Designing a minibinder against a Methanomassiliicoccales heme-binding protein

The target, a heme-binding protein from Methanomassiliicoccales or possibly one domain of it: MKHLGDAELRRYDDLVLATVYDMDDDEAFSLLFQYMNGNNDQESKLPMTAPVVSRSGEPADPDPEGMMAFMLPSDVKFAEAPKPLDPRAVLELKEGGLFAVMRLSGRAGRVDVQGRTEDLKAELKEADYVMDGRPFLMRYSSPFTSGFMRHNEVAVRVVPGPEKRE

The starting design, a 78-residue minibinder: SGEEMARIRKLGDELVAIAMSGPMTDEKVEEMVRKIEPLVDKYLPKVYGKPFADLPLEDRKEFARDLILAFMVEFNRQ

A model of the two together, with the target as the first chain:
Amino acid sequence: MKHLGDAELRRYDDLVLATVYDMDDDEAFSLLFQYMNGNNDQESKLPMTAPVVSRSGEPADPDPEGMMAFMLPSDVKFAEAPKPLDPRAVLELKEGGLFAVMRLSGRAGRVDVQGRTEDLKAELKEADYVMDGRPFLMRYSSPFTSGFMRHNEVAVRVVPGPEKRE
Amino acid sequence: SGEEMARIRKLGDELVAIAMSGPMTDEKVEEMVRKIEPLVDKYLPKVYGKPFADLPLEDRKEFARDLILAFMVEFNRQ
Repeated sequence: MKHLGDAELRRYDDLVLATVYDMDDDEAFSLLFQYMNGNNDQESKLPMTAPVVSRSGEPADPDPEGMMAFMLPSDVKFAEAPKPLDPRAVLELKEGGLFAVMRLSGRAGRVDVQGRTEDLKAELKEADYVMDGRPFLMRYSSPFTSGFMRHNEVAVRVVPGPEKRE
Repeated sequence: SGEEMARIRKLGDELVAIAMSGPMTDEKVEEMVRKIEPLVDKYLPKVYGKPFADLPLEDRKEFARDLILAFMVEFNRQ
């Protein structure tokens, strides 16, 4: 694990996501939850995984499309994933690679997430990394670990900047 | 403890049943929040700095959704 100030560099594999866009959080959760629990073309129940991935539709974003996504299990290939029956949910392949990740303490309100995202961008510029995609929020929770603590992270896929490409 | 774990499992089953019963309505969210409040106040009173019921509604809803996921991940429901 490599640190860039408050950020960490992590390598992630490709992920299969079930995603909804521009939907109220309660409605999005319900739709994705039902998808994972049999509301799909295979009537299959998929093991629930953490984290939940999201992005707010922020007004300052040039493309302010909000989203929520659940990760499918790592052993499910994109081509073989059950298809959602509700057309508002779509399957997406999120390309793996190098990601910069920064933890938020406490709740992940819109202002908190926006501010932490700006912190992440500043750390990347300082360390000569370039974003390769849009930042997103990852939410984790576990009621039974010693941490019985929720934590949240902002993340973005990155590539080395011009000075590192030597 | 075994008795507390059994109560937590029962709570988890109830929350999952609500989530699976159809679209998430305000009434279902309020029911879930009421069911989790005693557990949070017993085990997490200092994490939020105040009683769970005094948190903004959106924060309580988000906690409830996260707790449903945590139960599903931890208990491996099929």

The site has a hydrophobic middle, formed by target F29, F33, M48, V52 and F70, which meets I68, L69, M72 and V73 on the binder's third helix. Charges lie alongside: target D25 and D26 pair with the binder's K61 and R65, and target R107, R139 and R150 with its D59, E62 and D66. The binder's first two helices also reach a target loop carrying F144 and F148.

All structures and binding effects described here come from computation, not from measurement. Each design is made from, and compared with, the best one so far, called the working design.

1. N76->D gives a higher predicted affinity. Near the end of helix 3, the asparagine has no lasting contact with the target. Aspartate is about the same size but charged: it forms a salt bridge with target K45, rests against target P47 and hydrogen-bonds to the backbone of target M48. This new anchor appears to outweigh looser packing between binder D59 and target R107. The edit enters the working design.

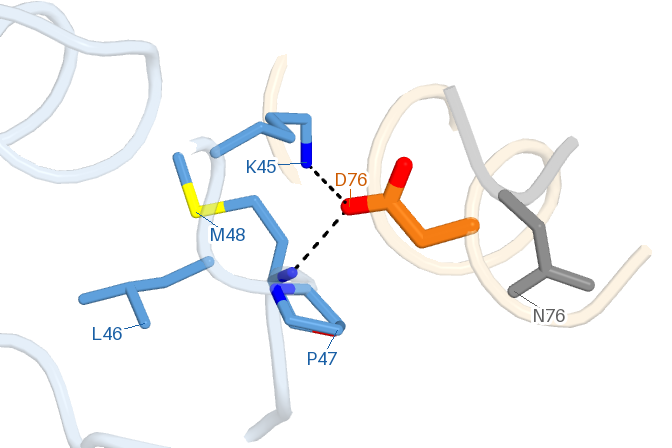
N76->D near target K45, L46, P47 and M48, with the old side chain gray, the new one orange and target residues blue. In every panel, a dashed line is a polar contact in that particular model; the description keeps to bonds found in a majority of the models.

2. Y43->E leaves predicted affinity about the same. The tyrosine, in helix 2, makes no steady contact, and glutamate only grazes target G147. Binder V40 comes to touch target F148, with no clear benefit. The working design keeps Y43.

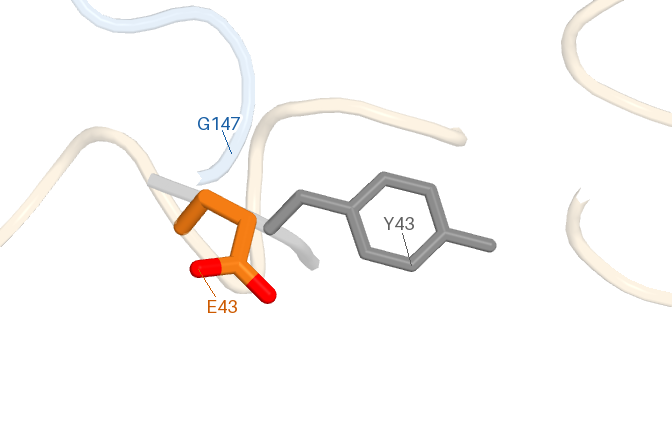
Y43->E beside target G147.

3. D76->G is predicted to bind more weakly. Without a side chain, the position loses its links to target K45, P47 and M48, and glycine also tends to destabilize helices. A new contact between binder M24 and target D26 does not make up the difference, so D76 stays.

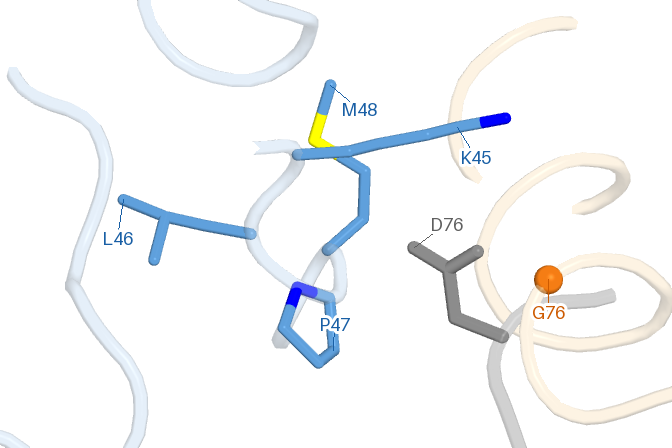
D76->G with target K45, L46, P47 and M48.

4. K61->L makes a far poorer predicted binder. The lysine, early in helix 3, forms a salt bridge with target D26. Leucine offers that carboxylate neither a charge nor a hydrogen bond, which probably explains the loss, although the complex is too uncertain to show new contacts. K61 is retained.

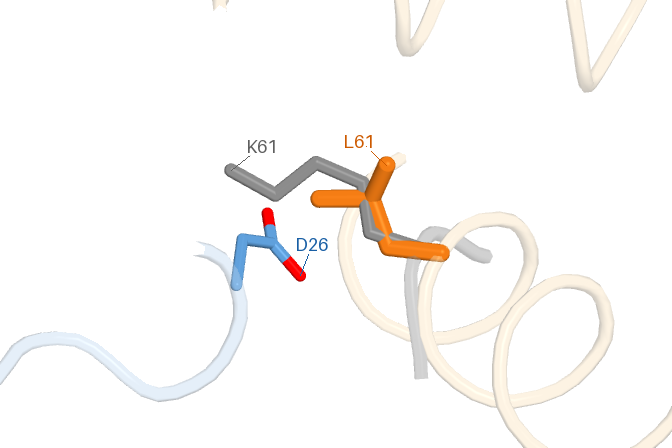
K61->L opposite target D26.

5. M72->L is inferior by the score. Both side chains lie between helix 3 and target F33 and M48, so the direct contacts do not explain the drop. Elsewhere, binder D59 loses its salt bridge with target R107, binder D76 leaves target P47, and binder E62 approaches the like-charged target D25. The branched leucine may shift how the helix sits. The edit is dropped.

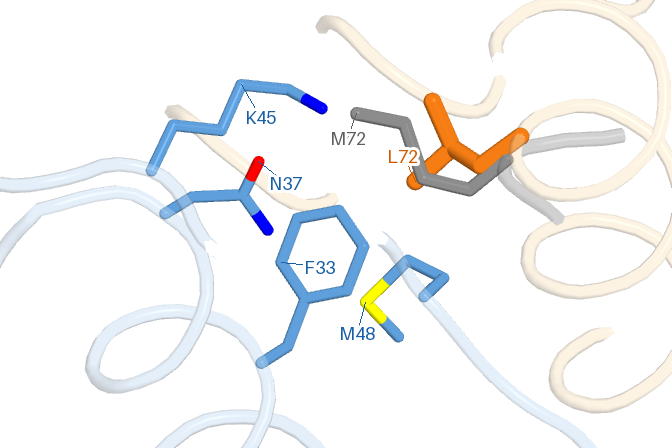
M72->L among target F33, N37, K45 and M48.

6. With R9->I, predicted affinity is lower. In the working design this helix 1 arginine lies against target F144, which the shorter isoleucine does not reach. Binder M5 also loses F144, binder F71 loses target P143, and binder D66 loses its bridge to target R150. Gains by the binder's G22 and M24, at target S30 and D26, seem too small to compensate. R9 remains.

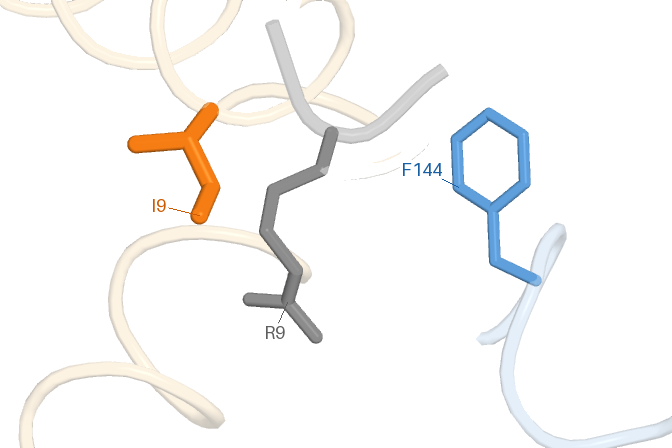
R9->I near target F144.

7. E62->W + R65->N is predicted to bind much more weakly. On helix 3, E62 bridges to target R139 and R150, while R65 bridges to target D25 and D26 and lies against target F29. Both replacements are neutral, and the pair cannot be placed reliably on the target. Lost charge pairing is the likely cause, but the two edits cannot be judged separately. Neither is kept.

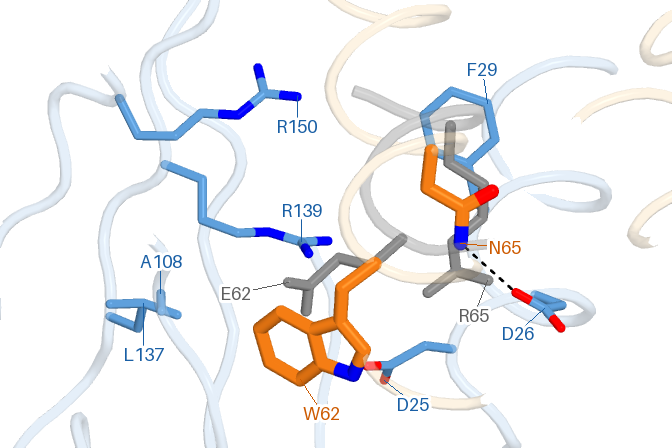
E62->W + R65->N with target D25, D26, F29, A108, L137, R139 and R150.

8. K61->M is far inferior by the score. Methionine is long and flexible like lysine, but cannot form its salt bridge with target D26, and no dependable binding mode emerges. Taken with leucine, this suggests that the positive charge matters more than side-chain shape. The lysine stays.

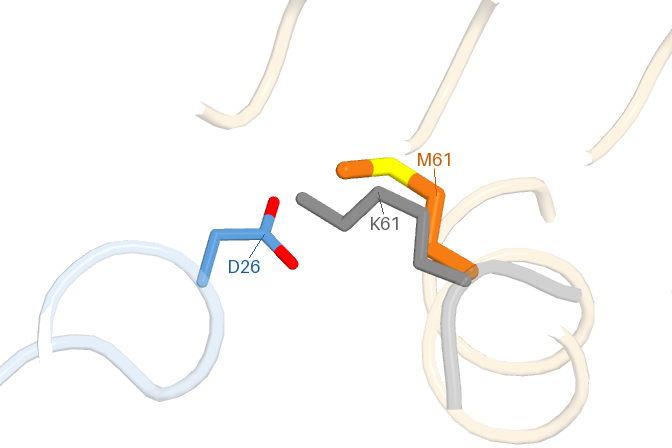
K61->M near target D26, with the variant laid onto the working design's pose.

9. D76->F gives a much lower predicted affinity, and the binder's position becomes uncertain. A phenyl ring can neither pair with target K45 nor accept a hydrogen bond from the backbone of target M48. Its bulk may also crowd this corner of the site. Aspartate is kept.

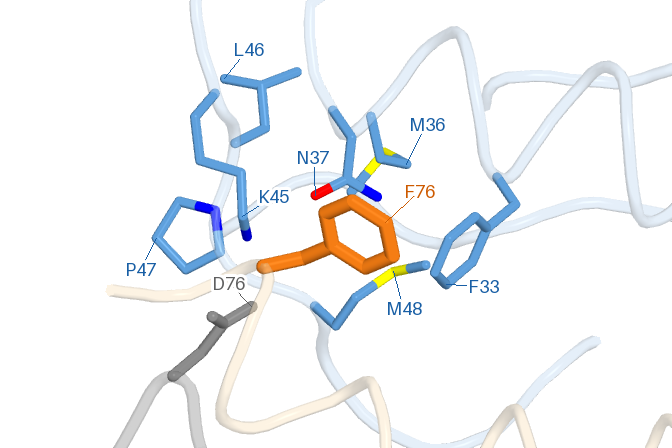
D76->F laid onto the working design's pose, among target F33, M36, N37, K45, L46, P47 and M48.

10. D76->S yields a poorer predicted binder. Serine preserves the contact with target P47 and the hydrogen bond to the backbone of target M48, but lacks the salt bridge with target K45. That points to charge as an important part of aspartate's advantage over all the neutral residues tried here. The working design is unchanged.

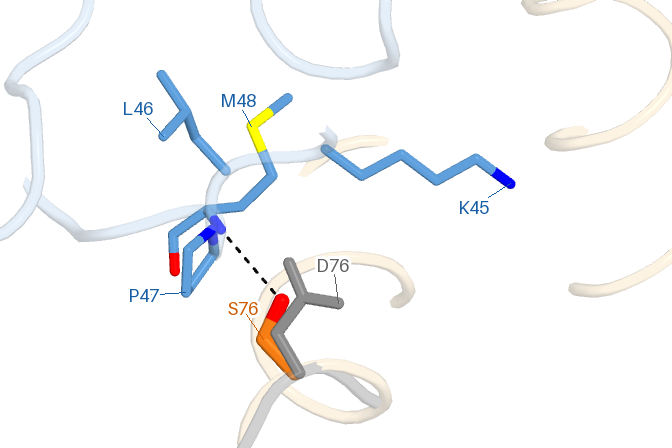
D76->S with target K45, L46, P47 and M48.

11. For I68->E, predicted affinity is far lower. The isoleucine extends from helix 3 onto the rings of target F29 and F33. Glutamate would bring a carboxylate into this hydrophobic patch, where shedding its water is probably costly. The prediction gives no trustworthy arrangement of the complex, and I68 is retained.

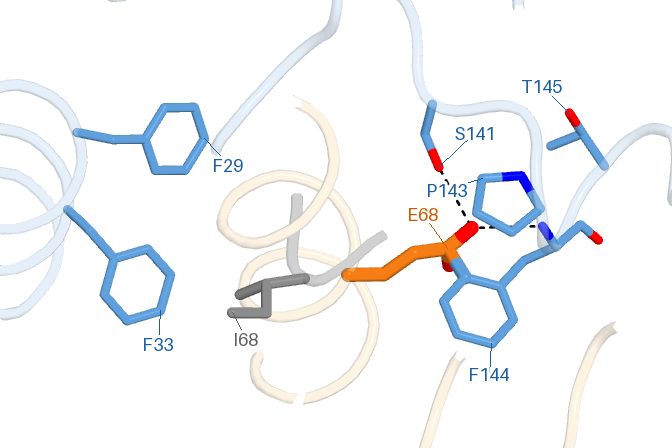
I68->E with target F29, F33, S141, P143, F144 and T145.

12. M24->W + M72->Q is predicted to bind more tightly. In the loop after helix 1, M24 touches target F29 and makes a backbone hydrogen bond with target S30. Tryptophan gives up that bond but spreads across target D26, F29 and S30. Glutamine, unbranched like methionine, keeps position 72 against target F33 and M48, while binder I68 slips off target F29. The broad indole ring may help, but neither edit is tested alone, so the credit belongs to the pair. Both join the working design.

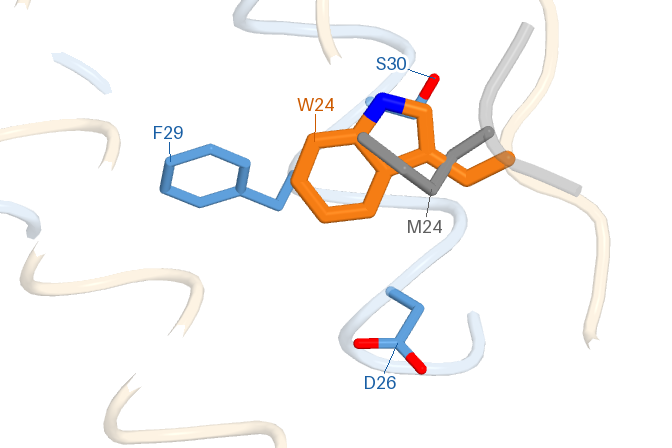
M24->W against target D26, F29 and S30.

13. Y48->W is a much poorer predicted binder. In the working design, this helix 2 tyrosine lies along target R107 and hydrogen-bonds to target R150. Tryptophan is larger and has no hydroxyl, so it may fit badly between the arginines, though the complex is too poorly defined to tell. Y48 stays.

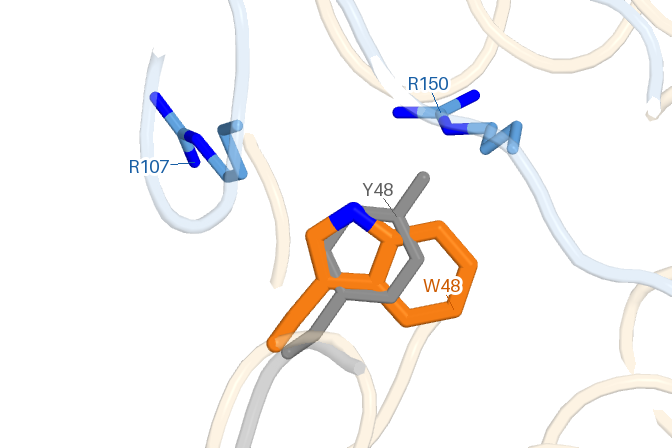
Y48->W near target R107 and R150, with the variant laid onto the working design's pose.

14. Y48->F + R65->S is far inferior by the score. Phenylalanine loses the contact with target R107 and only brushes target R150, without the hydrogen bond. Serine still touches target F29 but loses the salt bridges with target D25 and D26, and binder E62 no longer lies against target R139. Either edit could be responsible, and both are discarded.

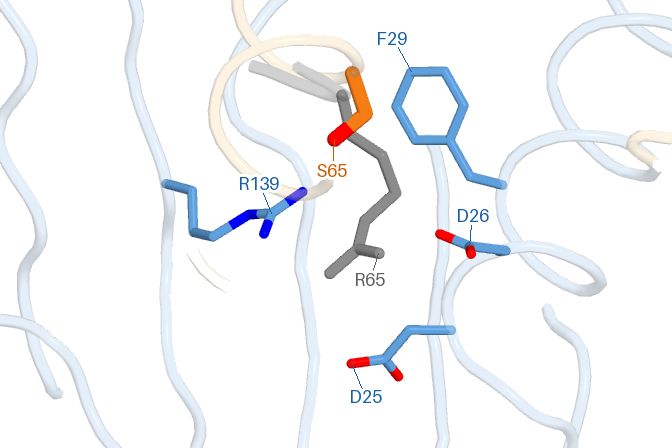
R65->S with target D25, D26, F29 and R139.

15. A19->F + P56->E is predicted to bind far more weakly. The helix 1 alanine touches target F33 and makes a backbone hydrogen bond with target Q34. Phenylalanine reaches target F29, S30 and F33 but loses that bond, and binder F63 parts from target R150. Position 56, in the loop before helix 3, has no steady contact either way. The ring may wedge the partners apart, or losing proline may loosen the loop. Neither edit is carried forward.

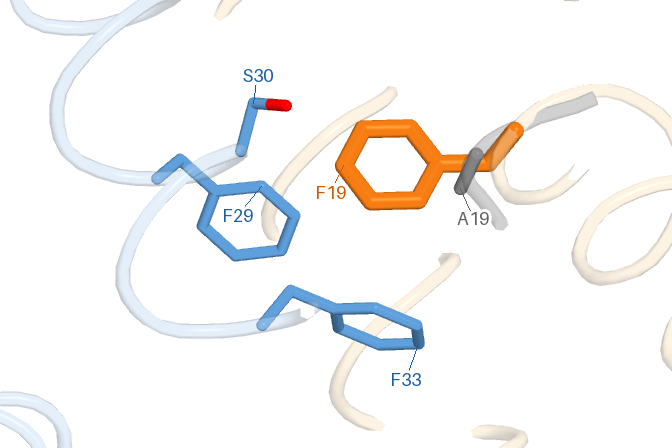
A19->F against target F29, S30 and F33.

16. S21->K makes no real difference to predicted affinity. The serine, in the loop after helix 1, does not engage the target, and lysine only skims target Q34, finding no acidic partner. The working design keeps S21.

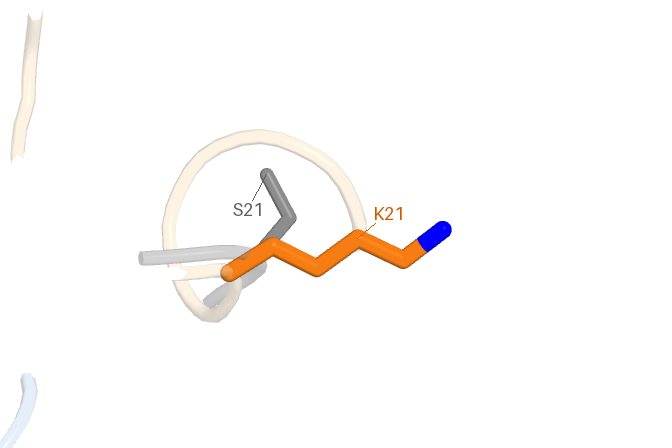
S21->K, with no target residue close enough to be drawn.

17. P45->V is superior by the score. Neither residue has a steady target contact, so the effect is probably indirect: replacing proline may let helix 2 settle differently. Binder Y43 takes over from binder L44 at target F148, and binder Y48 moves to target G106, giving up target R107 and its hydrogen bond to target R150. That bond is therefore dispensable in this arrangement, though the exchanges do not clearly explain the gain. The edit is kept.

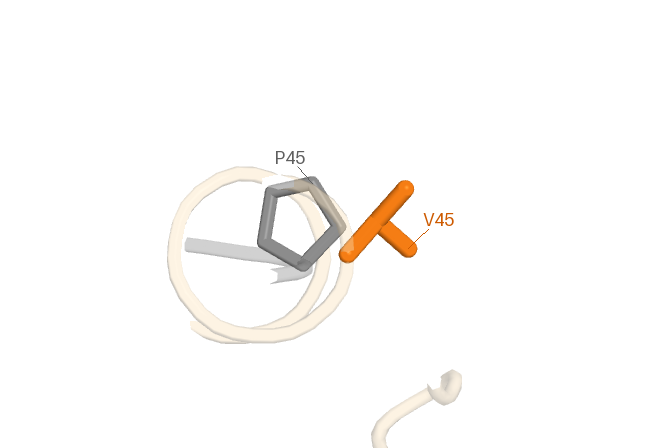
P45->V, with no target residue near enough to be shown.

The best design overall carries M24->W + P45->V + M72->Q + N76->D. It is a far better predicted binder than the start, and its interface is modelled with confidence.

Its sequence: SGEEMARIRKLGDELVAIAMSGPWTDEKVEEMVRKIEPLVDKYLVKVYGKPFADLPLEDRKEFARDLILAFQVEFDRQ

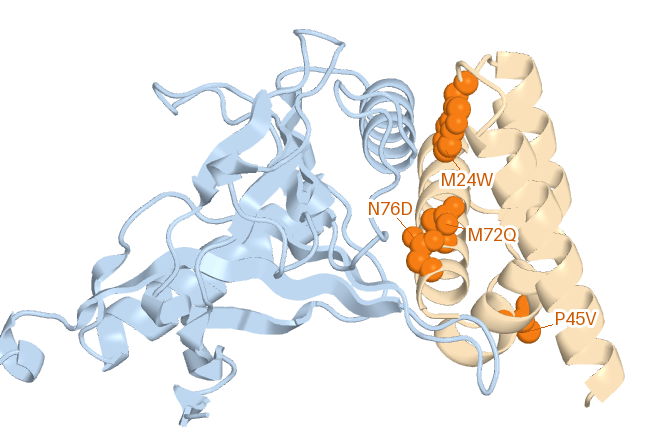
The final complex, with the target pale blue, the binder pale orange and side chains that differ from the start as orange spheres.

The predictions favor a binder whose third helix covers the target's hydrophobic middle and matches the charges around it. Binder I68, L69 and V73 supply nonpolar side chains for target F29, F33, M48 and their neighbors, with I68 again touching F29 in the final model. Positive residues at binder 61 and 65 meet target D25 and D26, and acids at binder 59, 62 and 66 meet the target's arginines. A short acid at binder 76 is preferred for target K45 and the nearby backbone. The evidence is most direct at 61, 68 and 76, since 62 and 65 change only in pairs and the other helix positions just named are not varied.

Around this core, the predictions favor tryptophan at binder 24 together with glutamine at 72, valine over proline at 45, and keeping R9 and Y48. They argue against neutralizing 61 or 76, putting an acid at 68, or using leucine at 72 or tryptophan at 48. Charges added without a partner, as at binder 21 and 43, bring no predicted gain.